Engineer: What is the target?

Analyst: A protein disulfide oxidoreductase from Shewanella sp. SNU WT4, possibly just one domain. The site spans a helix and neighbouring strands and loops, mixing hydrophobic, polar and charged side chains.

Engineer: The target sequence is MFLISTYMQRHMISGAAPELSGQTSLHAPFILQSDPEPTLIYFWGTWCPACRMTSPAVNDLSKDNAVVSVAVSSGSNDDINQFMLSHDYQFAVINDDGELSKRWGAHALPAIYIVKQGEVQWVTSGVTSGWGLKVRMWLSQWL

The starting nanobody is EVQLVESGGGVVQPGGSLRLSCVASRIYSTPYKMAWYRQTPGNQRDWLATITARGKLRYADSVKGRFTVSRDNAKNTVYLQMNSLRPEDTALYYCRDRTRYYWGQGTLVTVSS

Structure prediction before any mutation:
């Protein structure tokens, strides 16, 4: 498990966070800022079975934390919005045709980045526990 | 398409108080995180305060101690209580859904004699 996780993460971006900007699936403009508070960035797809295990934890974190997501190859904005409604998810979704996932190195989904002050603080790929995410977000606020 | 509607803006004298309301009228669910911003002509929107679903509060230093944010989940409403108002608080005030990043349309506050 550890060696597989490390291998899957080998292409993920570290250091200075790349640009993340665009319109959400609800047509709201979003630009990732160099905020002092951490932002969780969640790369996923509606087609992704492993993402079904991670998305509930991401949605719960979005209740108190800055969260934005990128849905890769997940159809139209309407398809994404209907998916979010049916699952009662609120986190923002940027519809990606592959450019954002490539720029961030998010080749294996689900992929999660925690960014603070323009720097990537933590990365993961694959299924991640809800507690592990909560701890990482909490630690990122103090580090 | 129903989004966020601010109200309660108006003209008030320096030292006065005003309470702004932001009603989130959506068919899905009440936004988890809401924030207040303000904007003067020619400038970017300034963040003022944030309130989360679990009641976590954050304030900008410029308004800390004078402005209070609160929410009433039963009414799907977020409030900004503004006390000790100054002429420099004159601005267009916006609420924002910080979960989905929607903006309201704004309500004007004018502080003048």
């Amino acid at each position: 498990m550890f060696l597989i996780s490390t291998y899957m993460q080998r292409h993920m971006i570290s250091g200075a966070a790349p640009e993340l900007s665009g319109q959400t699936s609800l047509h709201a403009p979003f630009i990732l800022q160099s905020d002092p508070e951490p932002t969780l960035i969640y790369f996923w797809g509606t087609w992704c079975p492993a993402c079904r295990m991670t998305s509930p934890a991401v949605n719960d974190l979005s209740k108190d934390n800055a969260v934005v997501s990128v849905a890769v190859s997940s159809g139209s904005n309407d398809d994404i919005n209907q998916f979010m409604l049916s699952h009662d998810y609120q986190f923002a979704v940027i519809n990606d045709d592959g450019e954002l996932s490539k720029r961030w190195g998010a080749h294996a989904l689900p992929a999660i980045y925690i960014v603070k002050q323009g720097e990537v603080q933590w990365v993961t790929s694959g299924v991640t526990s809800g507690w592990g995410l909560k701890v990482r977000m909490w630690l990122s606020q103090w580090l | 398409e129903v989004q966020l509607v601010e109200s309660g803006g108006g003209v008030v004298q320096p030292g006065g108080s005003l309470r702004l309301s932001c009603v989130a009228s959506r068919i899905y669910s009440t936004p988890y995180k809401m924030a207040w911003y303000r904007q003067t002509p020619g400038n970017q929107r300034d963040w003022l305060a944030t309130i989360t679903a679990r009641g976590k509060l954050r304030y900008a230093d410029s308004v800390k101690g004078r402005f209070t944010v609160s929410r009433d989940n039963a009414k799907n409403t977020v409030y900004l209580q503004m006390n000790s108002l100054r002429p420099e608080d004159t601005a267009l005030y916006y609420c924002r859904d910080r979960t989905r990043y929607y903006w309201g349309q704004g309500t004007l506050v004018t502080v003048s004699s």

Analyst: Numbering runs sequentially along each chain, without an antibody scheme. Every structure and outcome here is computed, and none is confirmed by experiment.

Engineer: What happens with Y to V at position 28 and T to Y at 99?

Analyst: Predicted affinity decreases sharply. Originally, binder Y28 rests against target L85, and T99 makes a backbone hydrogen bond with target A92. The variant has no reliable pose, so contacts cannot explain the loss.

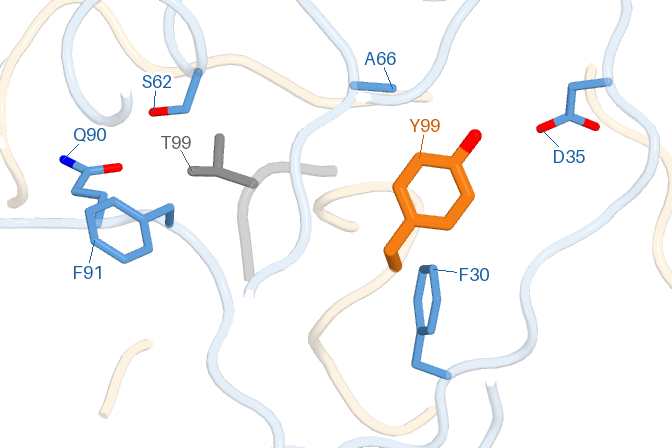
T to Y at 99, overlaid on the earlier pose near target Q90 and F91, with the old side chain gray, the new orange and target residues blue. Each close-up shows one of several predicted models, with close polar atoms joined by dashes; only those that persist from model to model count as bonds in the text.

Engineer: R to K at 98, with Y to F at 101?

Analyst: Predicted affinity increases, making this the current lead. Neither residue at 98 holds a steady contact. F101 loses the hydrogen bond to target V67's backbone, keeps F30 and A92, and adds V68. That hydrophobic patch plausibly suits phenylalanine, but neither mutation is tested alone.

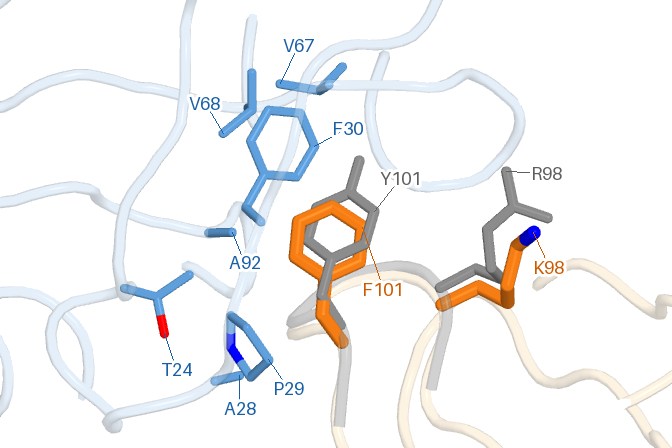
R to K at 98 and Y to F at 101, with target F30, V68 and A92.

Engineer: Y to F at 32 and K to R at 33?

Analyst: Predicted affinity is essentially unchanged, so the lead stands. F32 loses a hydrogen bond to target N59 but retains the packing on N59, S62, K63 and Q90. R33 trades a bond to target N65's backbone for broader packing.

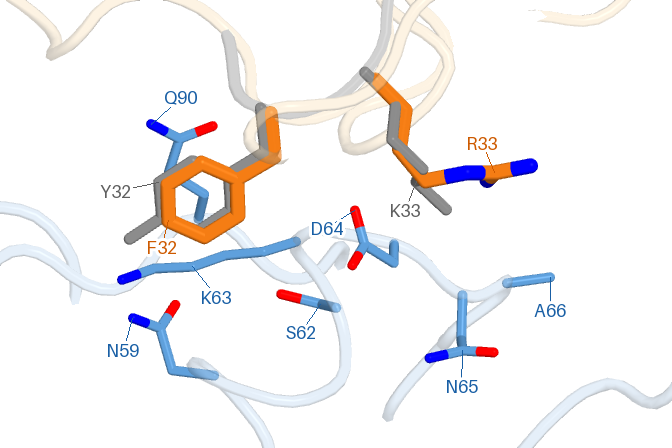
Y to F at 32 and K to R at 33, with target N59, K63 and N65.

Engineer: Y to E at 32, alone?

Analyst: That brings a large decrease in predicted affinity. Glutamate keeps none of tyrosine's contacts, and nearby binder residues 28 to 30 lose contacts too. The ring probably supports this part of CDR1 in a way a flexible acid cannot.

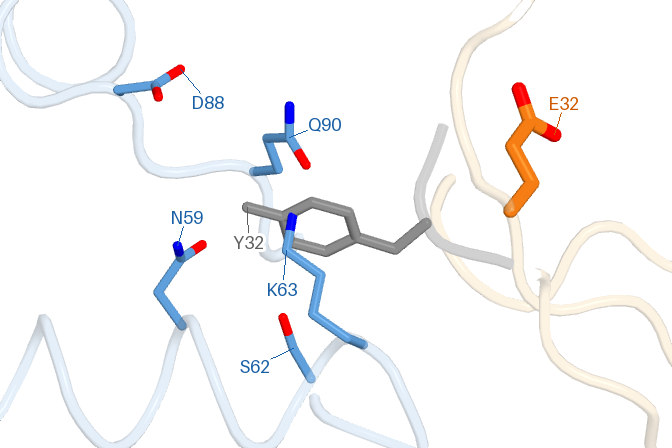
Y to E at 32, with target N59, S62, K63 and Q90.

Engineer: Y to L at 28, with Y to F at 32?

Analyst: Predicted affinity decreases. L28 leaves target L85 and only grazes L26, while F32 packs as before. Since F32 also appears in a neutral variant, suspicion falls on position 28, without proof.

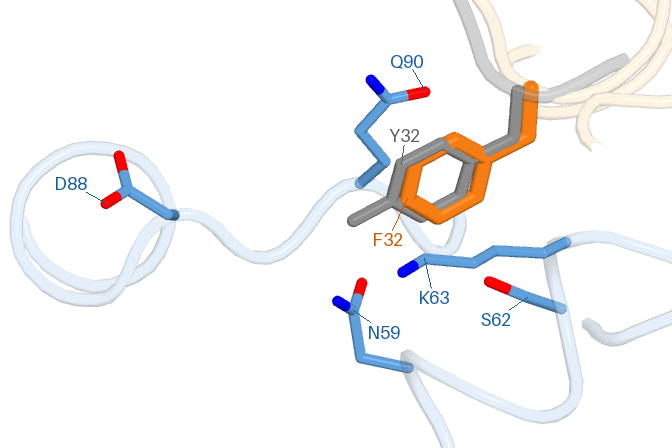
Y to F at 32, with target N59, K63 and Q90.

Engineer: Y to W at 32 and Y to H at 102?

Analyst: Predicted affinity decreases steeply. In the lead, Y32 lies against the target helix and Y102 bonds to target L26's backbone. Tryptophan may be too bulky, but no dependable pose emerges to check that.

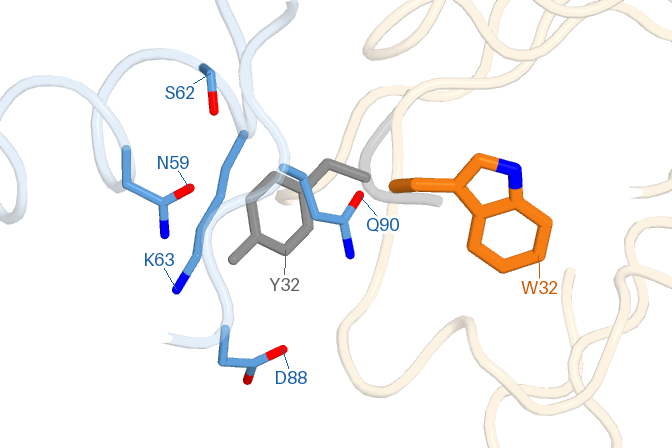
Y to W at 32, overlaid on the earlier pose near target S62, K63 and Q90.

Engineer: R to Y at 100 and F to Y at 101?

Analyst: Predicted affinity increases, and both join the lead, alongside K98. Position 100 moves from target Q90 to L26 and F91, nonpolar partners suited to a ring. Y101 regains its bond to V67's backbone. The pose also shifts: binder Y37 and W47 gain contacts with target D35, while residues 28 to 30 lose earlier ones. No single change can claim the gain.

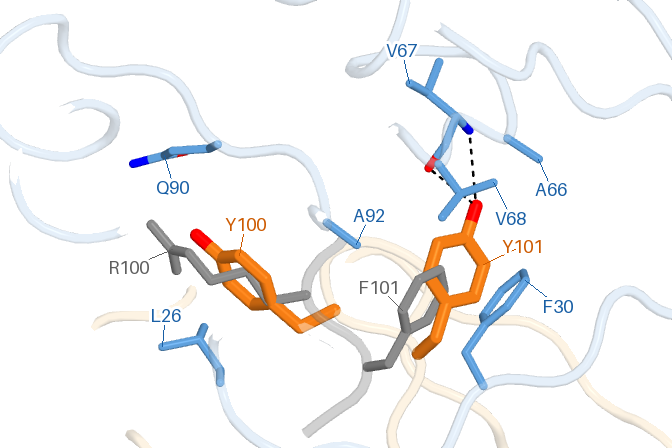
R to Y at 100 and F to Y at 101, with target L26, F30 and V67.

Engineer: R to P at 96 and Y to H at 101?

Analyst: The decrease in predicted affinity is large. R96 only brushes the target, and P96 makes no lasting contact. H101 keeps target F30 but loses V67 and A92. A smaller, more polar ring may cover the patch poorly, and proline may distort the binder's backbone.

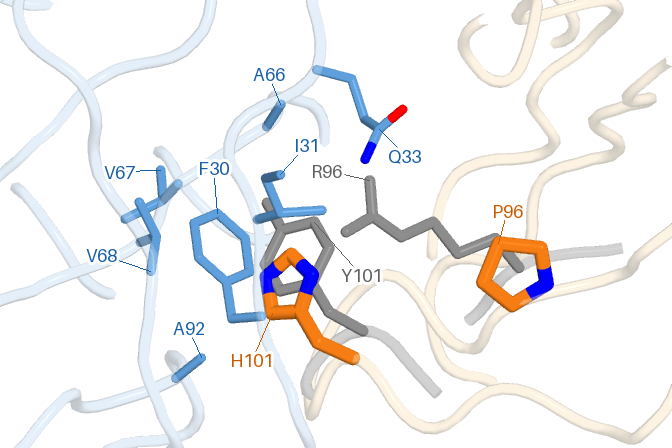
R to P at 96 and Y to H at 101, with target F30, V67 and A92.

Engineer: R to T at 54, with Y to L at 101?

Analyst: Predicted affinity decreases heavily. T54 hydrogen-bonds to target D64 but forfeits arginine's salt bridges with D60 and D64. L101 still packs on the hydrophobic patch, without the V67 bond. Losing charge pairing is a plausible cause, though leucine may contribute.

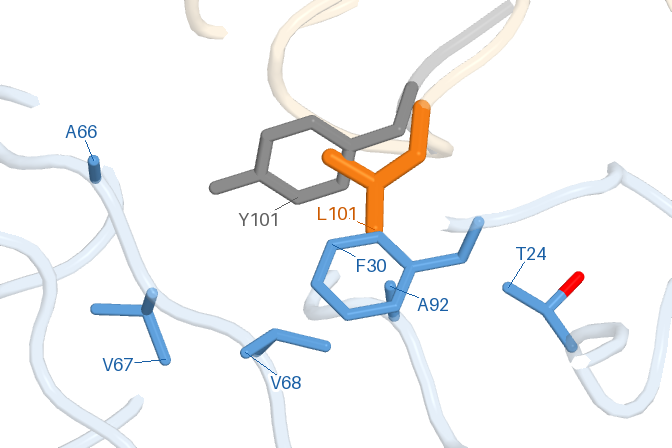
Y to L at 101, with target F30, V68 and A92.

Engineer: K to I at 33?

Analyst: This single mutation increases predicted affinity and is carried forward. Lysine bonds to target S62's backbone, whereas isoleucine packs against K63, D64 and N65, and binder Y32 gains contacts with K63 and Q90. Even polar residues apparently offer useful surface for a compact hydrophobic side chain.

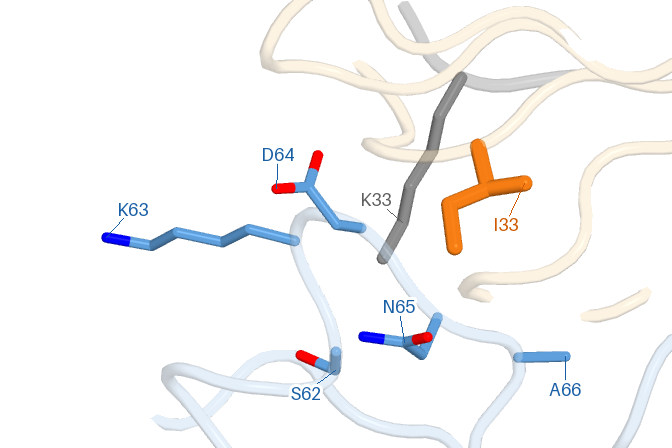
K to I at 33, with target K63, D64 and N65.

Engineer: T to F at 52 and R to L at 54?

Analyst: Here predicted affinity decreases. F52 touches target D64 without threonine's hydrogen bond, and L54 loses the salt bridges. Binder A53's backbone bond to target K63 also disappears. These acids seem to prefer polar partners.

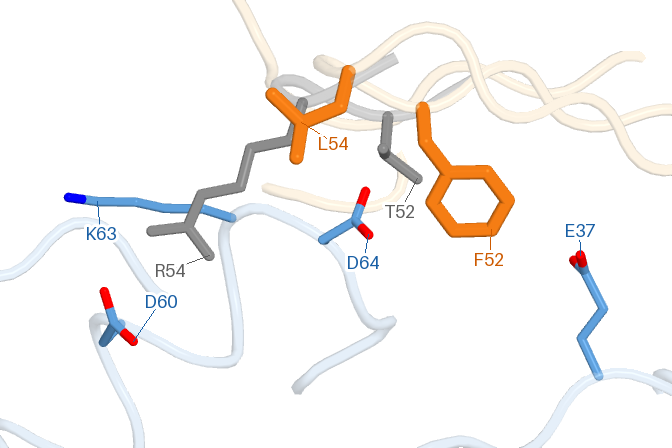
T to F at 52 and R to L at 54, with target D60 and D64.

Engineer: T to G at 99?

Analyst: Predicted affinity decreases. The backbone bond with target A92 goes, leaving only glancing contact. Glycine can form that bond in principle, so its flexibility may be loosening the loop.

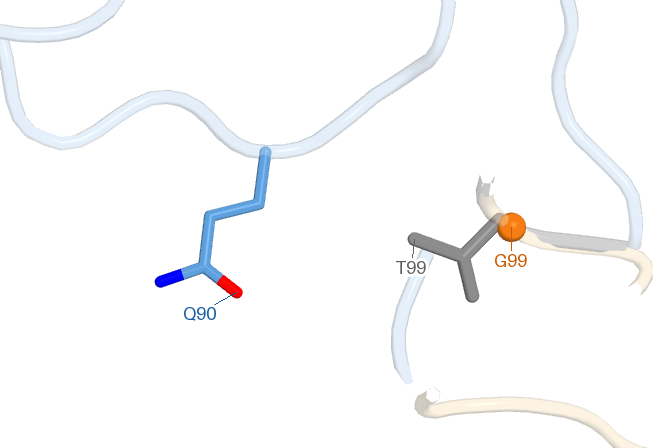
T to G at 99, with target Q90.

Engineer: R to Q at 96 and Y to F at 100?

Analyst: Predicted affinity holds about level, and the lead stays. Position 96 goes from marginal contact to nothing steady. F100 keeps target L26 and replaces a hydrogen bond to Q90 with packing on Q90 and F91, suggesting the hydroxyl is dispensable.

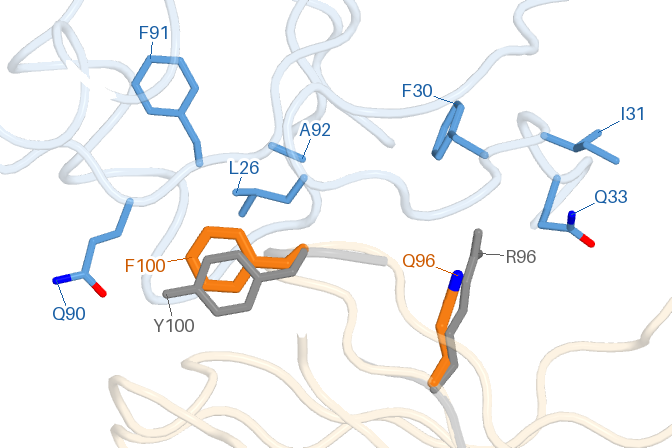
R to Q at 96 and Y to F at 100, with target L26, Q90 and F91.

Engineer: S to K at 29 and I to K at 33?

Analyst: The result is a decrease in predicted affinity. K29 exchanges a hydrogen bond to target Q90 for a salt bridge with D88. K33 bonds to the backbone of target S62 and N65 but loses D64. Reversing the earlier isoleucine gain could account for this, leaving K29's effect uncertain.

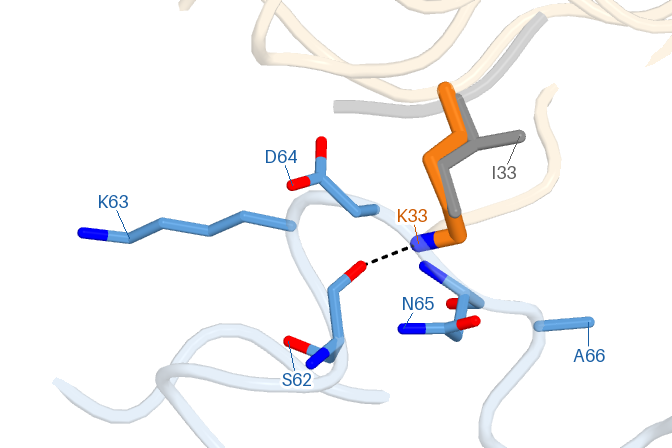
I to K at 33, with target S62, D64 and N65.

Engineer: R to Y at 58 and Y to R at 101?

Analyst: Predicted affinity decreases markedly. Y58 loses arginine's salt bridge with target E37 and hydrogen bond to Q141. R101 keeps F30 and the V67 backbone bond, but no longer packs on V67, V68 or A92. Both plausibly hurt, by removing a charge pair and placing charge on a hydrophobic patch.

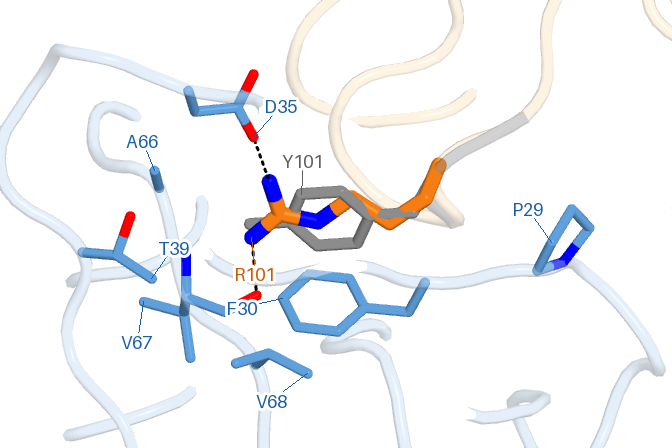
Y to R at 101, with target F30, V67 and V68.

Engineer: Which design comes out best?

Analyst: The lead with K to I at 33, R to K at 98 and R to Y at 100, with tyrosine restored at 101. Its modelled interface is confident, and predicted affinity is far above the start.

Its sequence is EVQLVESGGGVVQPGGSLRLSCVASRIYSTPYIMAWYRQTPGNQRDWLATITARGKLRYADSVKGRFTVSRDNAKNTVYLQMNSLRPEDTALYYCRDKTYYYWGQGTLVTVSS

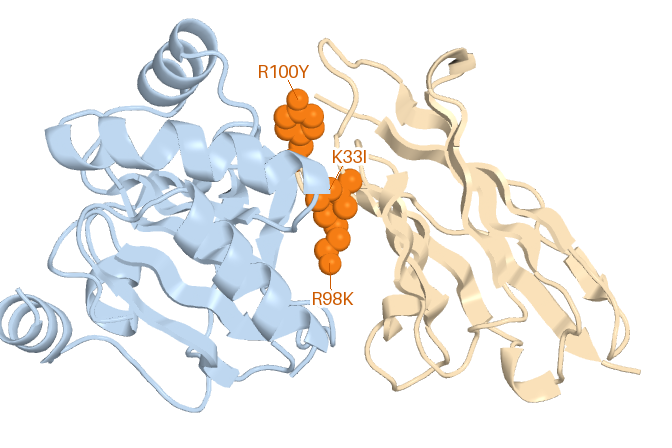
The final complex, with the target pale blue, the binder pale orange and side chains differing from the start as orange spheres.

Engineer: What does this target want from a binder?

Analyst: The predictions favor tyrosine or phenylalanine at binder positions 100 and 101, against target L26 and the F30 patch, with threonine at 99 holding the backbone against A92. They favor a similar ring at 32 and isoleucine at 33, near target K63. The acidic patches pair with positive residues: binder R54 with D60 and D64, R58 with E37, and K98 with D35 and E37. Binder T52 adds a hydrogen bond to D64.

They disfavor glutamate at 32, lysine at 33 and glycine at 99. With less certainty, because those mutations come in pairs, they also argue against replacing R54 or R58, tryptophan at 32, and histidine, leucine or arginine at 101.